# Substitutions in a nanobody against a Deinococcus DUF1844 protein

The target is a DUF1844 domain-containing protein from Deinococcus.

Target sequence: MPNADFVGLVQSLLSTAEGAMGEFSPVHHRVQNDGLARDRAKKTVESSLRLLIMLQEKTRGNLDFTESDILSSAIQVVRDYHHQFEA

Starting nanobody, numbered sequentially along the chain: QVQLQESGGGLVQPGGSLRLSCAASGLTAILYRMSWYRQAPGKERELVATTGYYSGSTQYADSVKGRFTISRDNAKNTVSLQMNSLKPEDTAVYYCNLVFYRDGEEYNYWGQGTQVTVSS

Structure prediction before any mutation:
Amino acid sequence: MPNADFVGLVQSLLSTAEGAMGEFSPVHHRVQNDGLARDRAKKTVESSLRLLIMLQEKTRGNLDFTESDILSSAIQVVRDYHHQFEA
Amino acid sequence: QVQLQESGGGLVQPGGSLRLSCAASGLTAILYRMSWYRQAPGKERELVATTGYYSGSTQYADSVKGRFTISRDNAKNTVSLQMNSLKPEDTAVYYCNLVFYRDGEEYNYWGQGTQVTVSS
Repeated sequence: MPNADFVGLVQSLLSTAEGAMGEFSPVHHRVQNDGLARDRAKKTVESSLRLLIMLQEKTRGNLDFTESDILSSAIQVVRDYHHQFEA
Repeated sequence: QVQLQESGGGLVQPGGSLRLSCAASGLTAILYRMSWYRQAPGKERELVATTGYYSGSTQYADSVKGRFTISRDNAKNTVSLQMNSLKPEDTAVYYCNLVFYRDGEEYNYWGQGTQVTVSS
């Protein structure tokens, strides 16, 4: 059984990044095309990514398989979000 | 809630191929694991293949490595199992499984199963 608080923290960071991508604009293109909203969304996504990577480094060797898979998966999702700003 | 719909089962001759598909509906989680299990008559249900919680981390039972390939389409919340070089020992009901976590709780869903029969 993965640690519930750890999974919850990872999911909270992921949800923050996801919200930045879509909830402020139902159309993803609007966020990318509004300069101030886009910058704010990009910074939020970058912040979530930095925190997830910090968690990965600080927990090295201390995660079970499920915890590690969830964290690595969350990092990849947020990296995919971040790449959308590079277009 | 989440509902799983399997398809693609059937009767096939040894050495043949089948492709199973499982579509998830009602799913709102971003991170979820999809897997295929199978159960032959008189045996316990066993894991056949699984994805990671987003992509990438596939795992296979030893008995199917090199013959089966699991793949996932996140845009459609669909997982597929390509089954090649089928053997009579692969005969079973195949079940789709989906797992995600919300507020620290595990949510675990099963399809109704699809029959695969490998026989001359």

All structures and outcomes here are computed predictions, untested by experiment.

## Trial 1: I30E, R102Y, D103P, G104T

Problem: Assess whether these nanobody substitutions damage predicted binding.

Solution: They do; predicted binding suffers, and the starting design remains the running best. Binder I30 rests against target L14, E18 and V77, whereas glutamate loses that packing and probably repels E18. Binder T104 gains contact with target A4, but binder Y101 loses target T66.

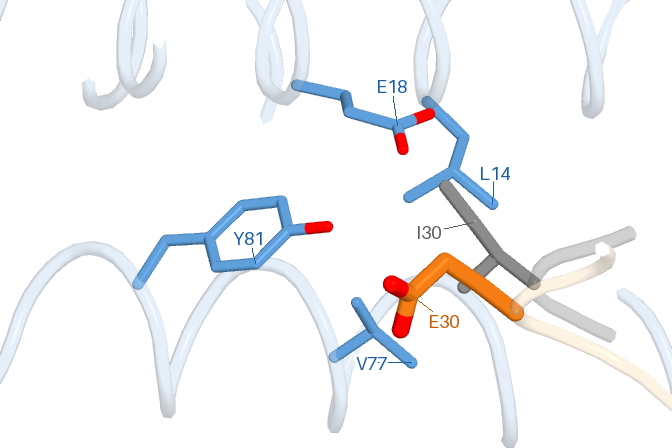
I30E, with the old side chain gray, the new one orange, and target L14, E18 and V77 blue. Dashes in these pictures mark polar contacts in a single prediction; the text follows the consensus of the predictions, so the two can differ.

## Trial 2: Y53F, Y54W

Problem: Characterise this pair's effect on binding.

Solution: Neutral: predicted binding is about the same, and neither is kept. Binder F53 retains tyrosine's packing against target T66, D69 and I70, adding a backbone hydrogen bond to D69. Binder W54 loses its hydrogen bond and packing with target D80 but gains a backbone bond to target S73. Both sites seem to accept another aromatic ring.

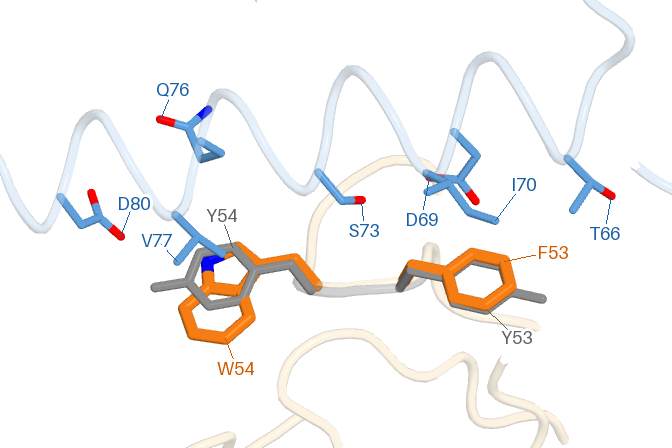
Y53F and Y54W beside target D69, I70, S73 and D80.

## Trial 3: I30T, D103N

Problem: Does this variant lose or gain affinity relative to the running best?

Solution: It gains predicted affinity and becomes the running best. In CDR1, T30 keeps isoleucine's contacts with target L14 and V77 and hydrogen-bonds to E18. Threonine's methyl and hydroxyl plausibly suit this partly greasy, partly charged patch. Binder position 103 only grazes target Q11 before and after, though its contribution cannot be excluded.

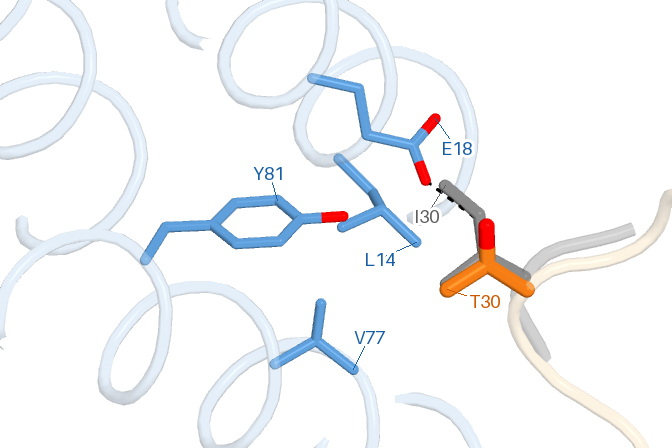
I30T beside target L14, E18 and V77.

## Trial 4: T30Y, L31S, G52F, Y53T

Problem: Indicate whether this set raises, lowers or preserves binding.

Solution: It lowers predicted binding sharply and is discarded. The variant has no reliable pose, so its contacts are unknown. Shrinking binder L31 and Y53 may strip packing from target L14, A74 and I70, while rings at binder positions 30 and 52 may crowd the interface.

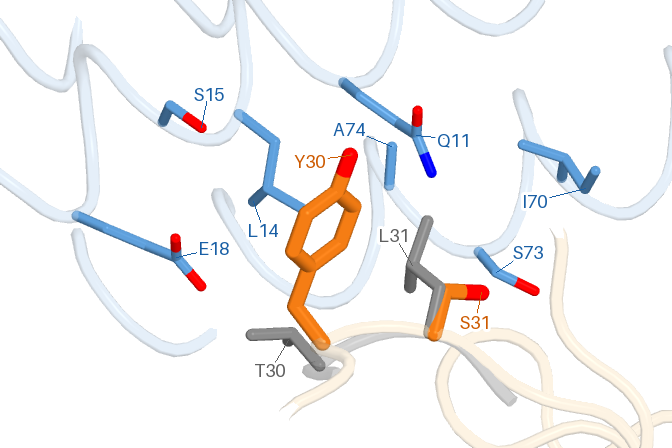
T30Y and L31S overlaid on the earlier pose, with target L14, E18 and A74.

## Trial 5: T30I, L31P

Problem: Should this pair leave binding intact, or change it?

Solution: Predicted binding changes greatly for the worse, with no dependable pose. The starting design accommodates I30, so suspicion falls on proline, which may distort CDR1 and forfeit leucine's fit against target L14, S73 and A74.

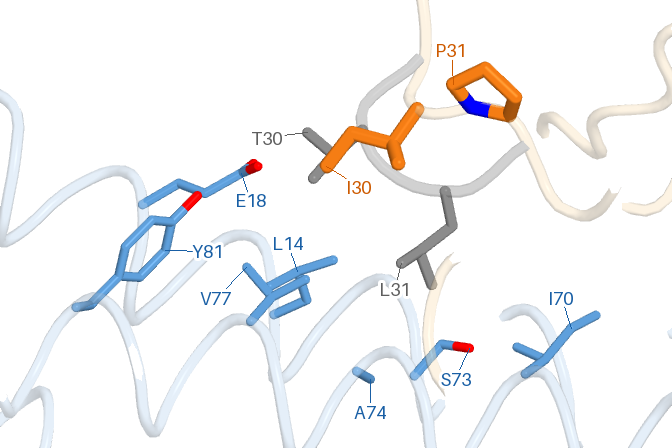
T30I and L31P overlaid on the earlier pose, with target L14, A74 and V77.

## Trial 6: T30V, Y53Q, S55D, G104R

Problem: Assess whether these substitutions damage binding.

Solution: They do; predicted binding suffers badly. Binder V30 loses target L14 and the E18 hydrogen bond, binder Q53 loses target T66, and binder Y54 stops packing against target D80. New salt bridges, from binder R104 and R33 to target D5 and D69 respectively, apparently cannot compensate.

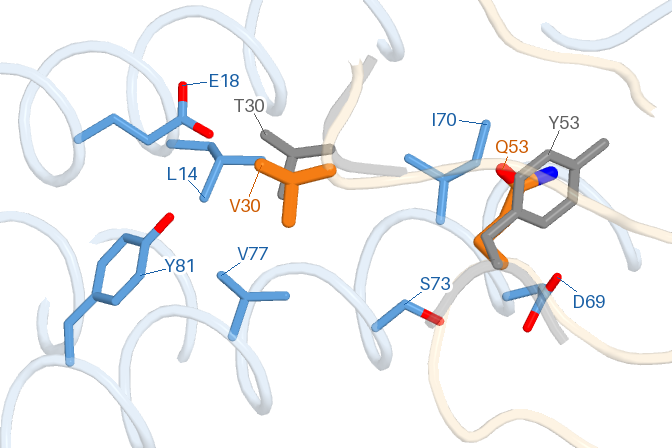
T30V and Y53Q beside target E18, D69, I70 and V77.

## Trial 7: T30Y, G52Y, Y53I, Y54G

Problem: Characterise this set's effect on binding.

Solution: Very unfavourable: modelled binding falls steeply, and the pose is uncertain. Glycine removes the binder ring lying along target S73, Q76, V77 and D80, a plausible cost, although the other substitutions could also be responsible.

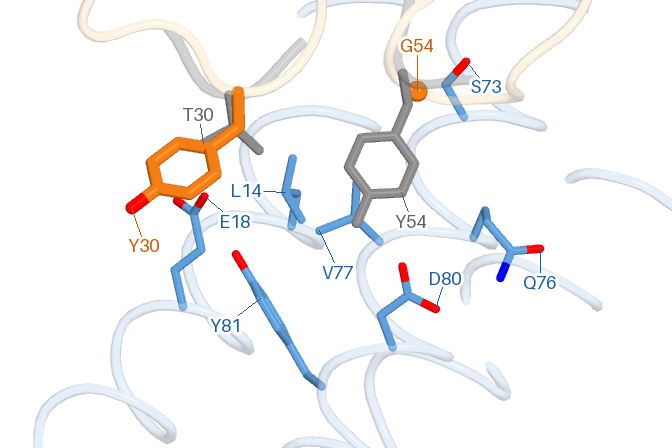
T30Y and Y54G overlaid on the earlier pose, with target E18, V77 and D80.

## Trial 8: A29V, T51H, Y53F, E105V

Problem: Does this variant lose or gain affinity?

Solution: It gains predicted affinity, and all four substitutions enter the running best. Binder F53 covers target T66, D69 and I70 as tyrosine does, while the other three positions make no lasting target contact before or after. Binder S55 now settles against target Q76, and binder T30 loses target L14. These contacts do not clearly explain the gain.

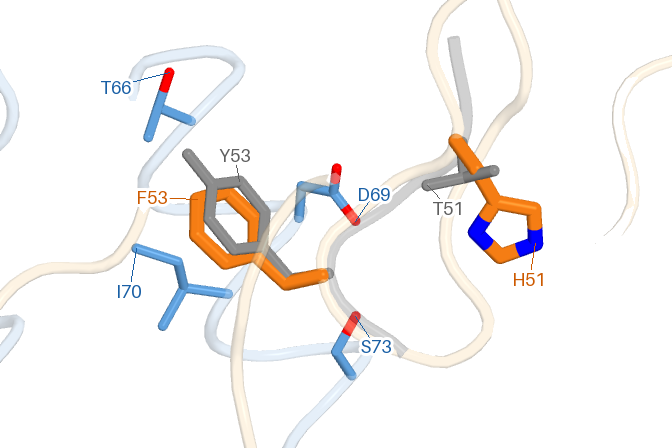
Y53F and T51H with target T66, D69 and I70.

## Trial 9: Y54V, Y101N

Problem: Indicate whether this pair raises, lowers or preserves binding.

Solution: It lowers predicted binding greatly. In the running best, binder Y54 lies along the target helix bearing D80, while Y101 in CDR3 contacts target M1, P2, Q11, T66 and I70. The variant docks differently, with binder V54 at target Q11 and S15, and binder N101 at target S73 and Q76. One or both rings probably anchor the orientation.

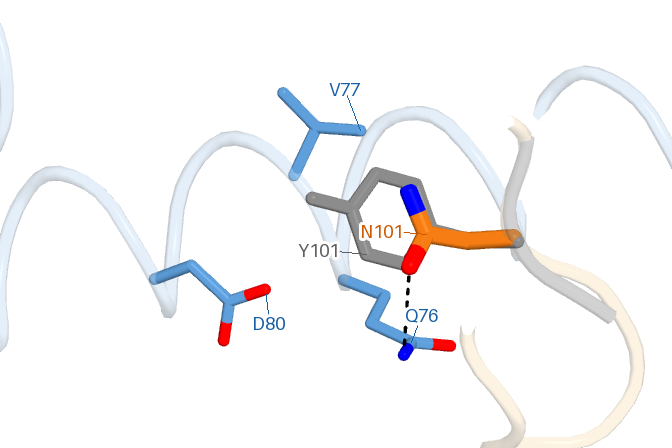
Y101N with target Q76, V77 and D80, the old binder overlaid on the new pose.

## Trial 10: T30K, S55K, S57T, Y101D

Problem: Should these substitutions leave binding intact, or change it?

Solution: Expected binding becomes far worse, and no convincing pose emerges. Aspartate at binder position 101 puts a charge where a ring meets nonpolar target M1, P2 and I70, probably a poor trade. Any attraction between binder K30 and target E18 fails to rescue the variant.

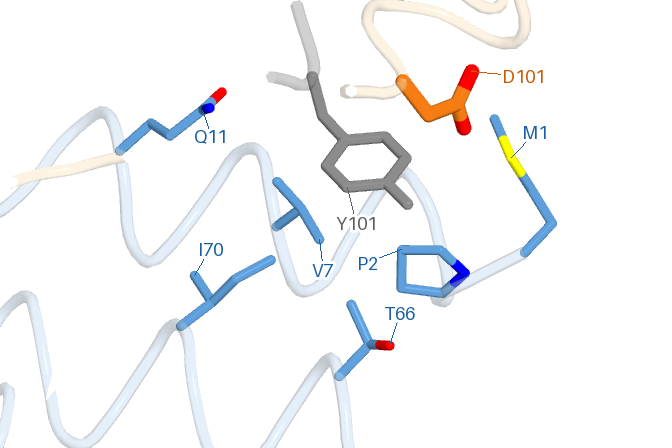
Y101D overlaid on the earlier pose, with target M1, P2, T66 and I70.

## Trial 11: T30V, G52D, F53L, G56P

Problem: Assess whether this set damages binding.

Solution: It does; predicted binding suffers severely, leaving the pose unresolved. Valine lacks the hydroxyl that bonds to target E18. Both CDR2 glycines sit beside target D69, where aspartate might be repelled and proline might strain the loop.

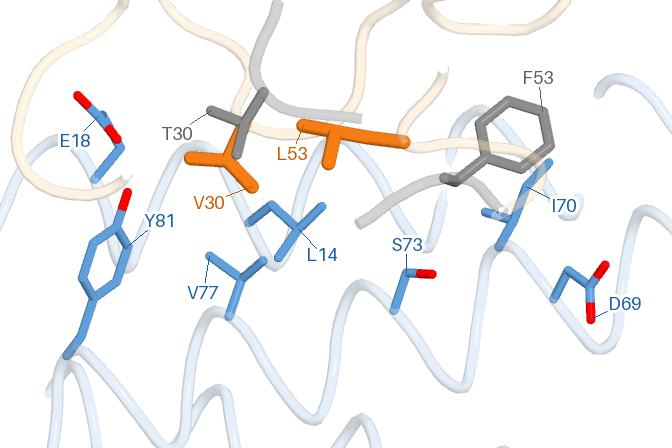
T30V and F53L with target E18, D69, I70 and V77.

## Trial 12: F53Q, S57N

Problem: Characterise this pair's effect on binding.

Solution: Strongly unfavourable for predicted binding. Binder Q53 makes backbone hydrogen bonds to target D69 and S73 but loses the ring's packing against T66, D69 and I70. Binder Y54 and S55 also lose their hold on target S73 and Q76. Together with trial 6, this suggests that polar bonds cannot replace the aromatic surface.

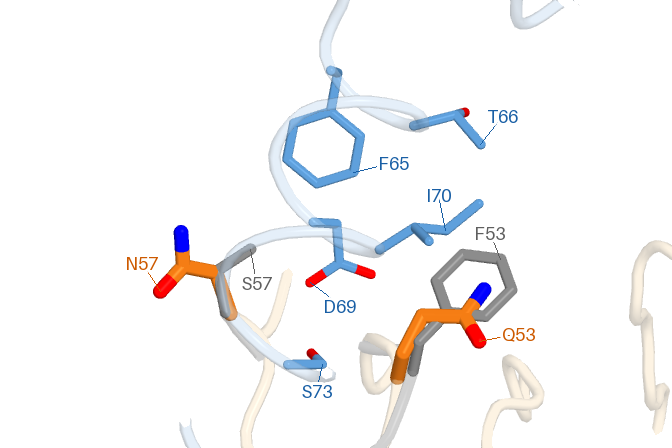
F53Q and S57N beside target F65, T66, D69 and I70.

## Trial 13: Y54F, S55G

Problem: Does this variant lose or gain affinity?

Solution: It loses much predicted affinity and cannot be placed reliably. Phenylalanine cannot hydrogen-bond to target D80 through its side chain, yet trial 2 tolerates losing that bond. Glycine may therefore share the blame, by loosening CDR2 and removing serine's contact with target Q76.

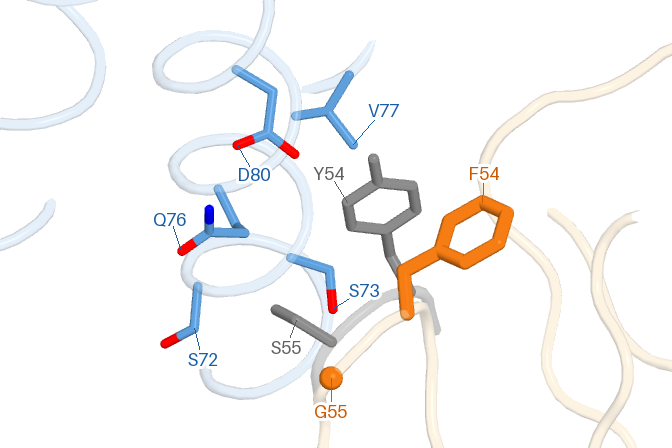
Y54F and S55G with target S73, Q76 and D80.

## Trial 14: S55Y, G56N

Problem: Indicate whether this pair raises, lowers or preserves binding.

Solution: It lowers computed binding sharply. Binder Y55 keeps serine's contact with target Q76 and adds a hydrogen bond, while binder N56 loses only glancing contacts with target D69 and S73. The contacts do not explain the loss; perhaps the loop needs glycine's flexibility.

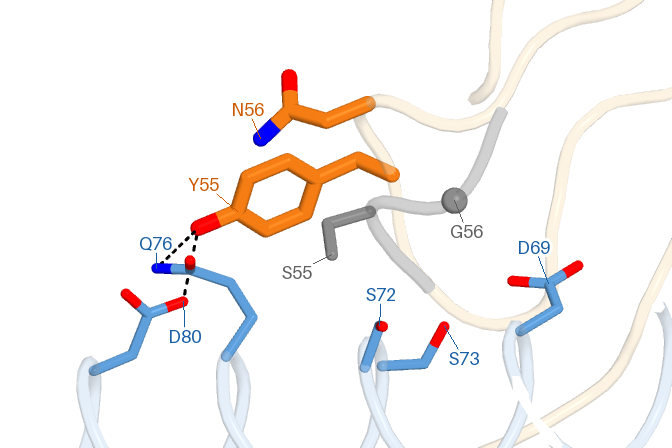
S55Y and G56N with target D69, S73 and Q76.

## Trial 15: F53Y, S55A, S57T, V105K

Problem: Should this set leave binding intact, or change it?

Solution: Predicted binding changes for the worse. Binder Y53 and A55 keep their predecessors' contacts, binder T57 rests more firmly against target F65, and binder position 105 still has no lasting contact. The contacts offer no explanation, although two substitutions from trial 8 are overwritten.

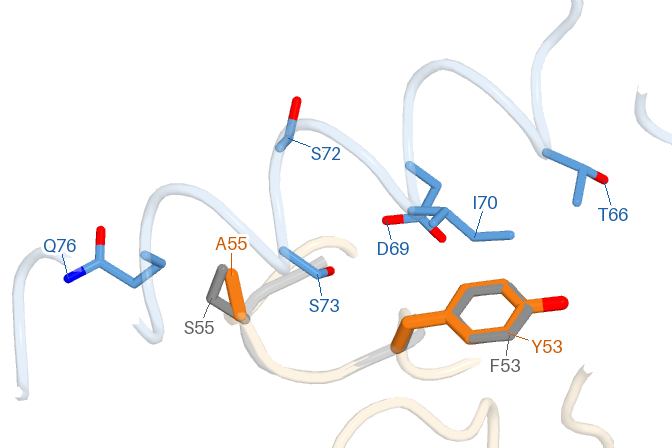
F53Y and S55A beside target T66, D69, I70 and Q76.

## Trial 16: L31Y, S55M

Problem: Assess whether this pair damages binding.

Solution: It does; predicted binding suffers heavily, with no trustworthy pose. Tyrosine may be too large for leucine's place among target L14, S73 and A74, though methionine also adds bulk beside target Q76.

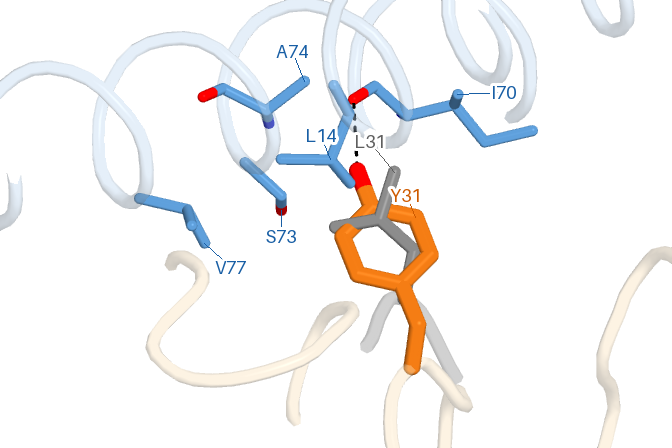
L31Y with target L14, S73 and A74.

## Trial 17: L31F, F53W, Y101E, R102H

Problem: Characterise this set's effect on binding.

Solution: Very unfavourable: predicted binding drops steeply, and the placement is unclear. Packing residues in all three binder loops change together. Larger side chains at 31 and 53 may not fit, and glutamate at 101 probably suits target P2 and I70 poorly.

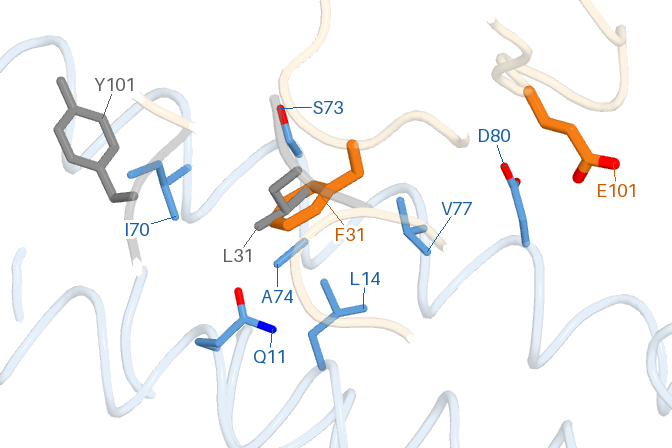
L31F and Y101E with target Q11, L14, I70 and A74.

## Trial 18: G52S, S55K, R102I, G104E

Problem: Does this variant lose or gain affinity?

Solution: It loses a great deal of predicted affinity and lacks a credible pose. Of the replaced binder residues, only S55 makes firm contact, with target Q76, so the old contacts explain little. Replacing two glycines may crowd or reshape the loops.

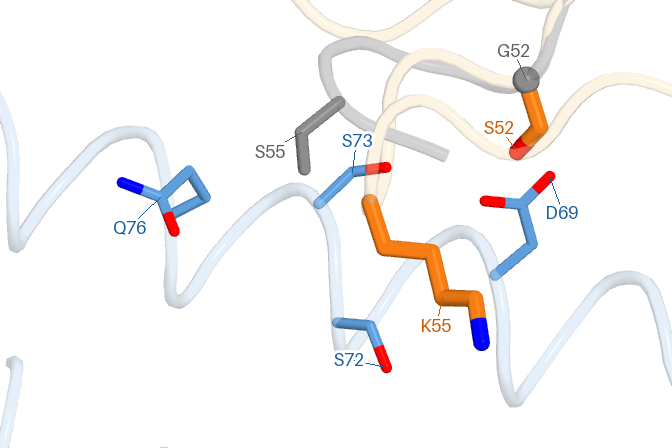
G52S and S55K overlaid on the earlier pose, with target D69, S73 and Q76.

## Trial 19: L31I, S55N

Problem: Indicate whether this pair raises, lowers or preserves binding.

Solution: It lowers predicted binding greatly. Binder I31 keeps target L14 and S73 but loses A74, and binder N55 only brushes target Q76. Binder F53 and Y101 gain contacts with target D69 and V7 respectively, to no avail. Leucine's exact shape may matter, although asparagine's effect cannot be separated out.

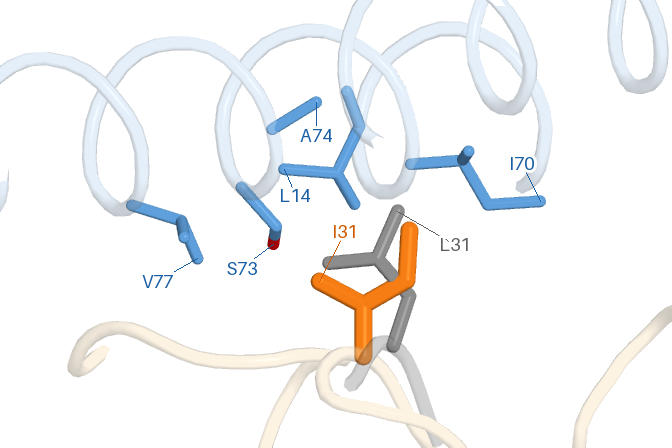
L31I beside target L14, S73 and A74.

## What this target wants

The overall best comes from trial 8 and carries A29V, I30T, T51H, Y53F, D103N and E105V. It is predicted to bind far better than the start, with moderate confidence in its interface.

Final sequence: QVQLQESGGGLVQPGGSLRLSCAASGLTVTLYRMSWYRQAPGKERELVATHGFYSGSTQYADSVKGRFTISRDNAKNTVSLQMNSLKPEDTAVYYCNLVFYRNGVEYNYWGQGTQVTVSS

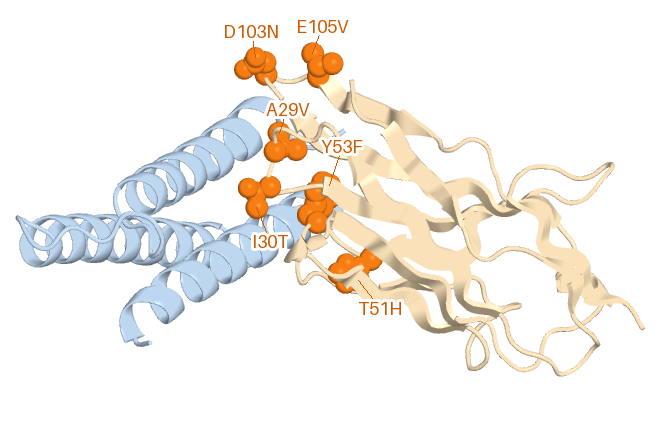
The final complex, with the target pale blue, the binder pale orange and side chains that differ from the start as orange spheres.

The predictions favour close packing against the target's helices, carried by binder positions 30, 31, 53, 54 and 101. No substitution is tested alone, so each preference is an inference.

In CDR1, they favour a small hydrogen-bond donor, T30, facing target E18 and V77, and leucine at 31 against target L14, S73 and A74. In CDR2, they favour aromatic rings: F53, with tyrosine also workable, over target T66, D69 and I70, and Y54, or possibly tryptophan, along target S73, Q76 and V77. Binder S55 supplies a small contact with target Q76. In CDR3, they favour Y101, spanning the target's N-terminus, T66 and I70.

The predictions argue against an acid at binder position 30, reshaping L31, and nonaromatic residues at 53, 54 or 101. Every variant replacing binder G52, S55 or G56 also fares worse, and added hydrogen bonds or salt bridges are no dependable substitute for lost packing.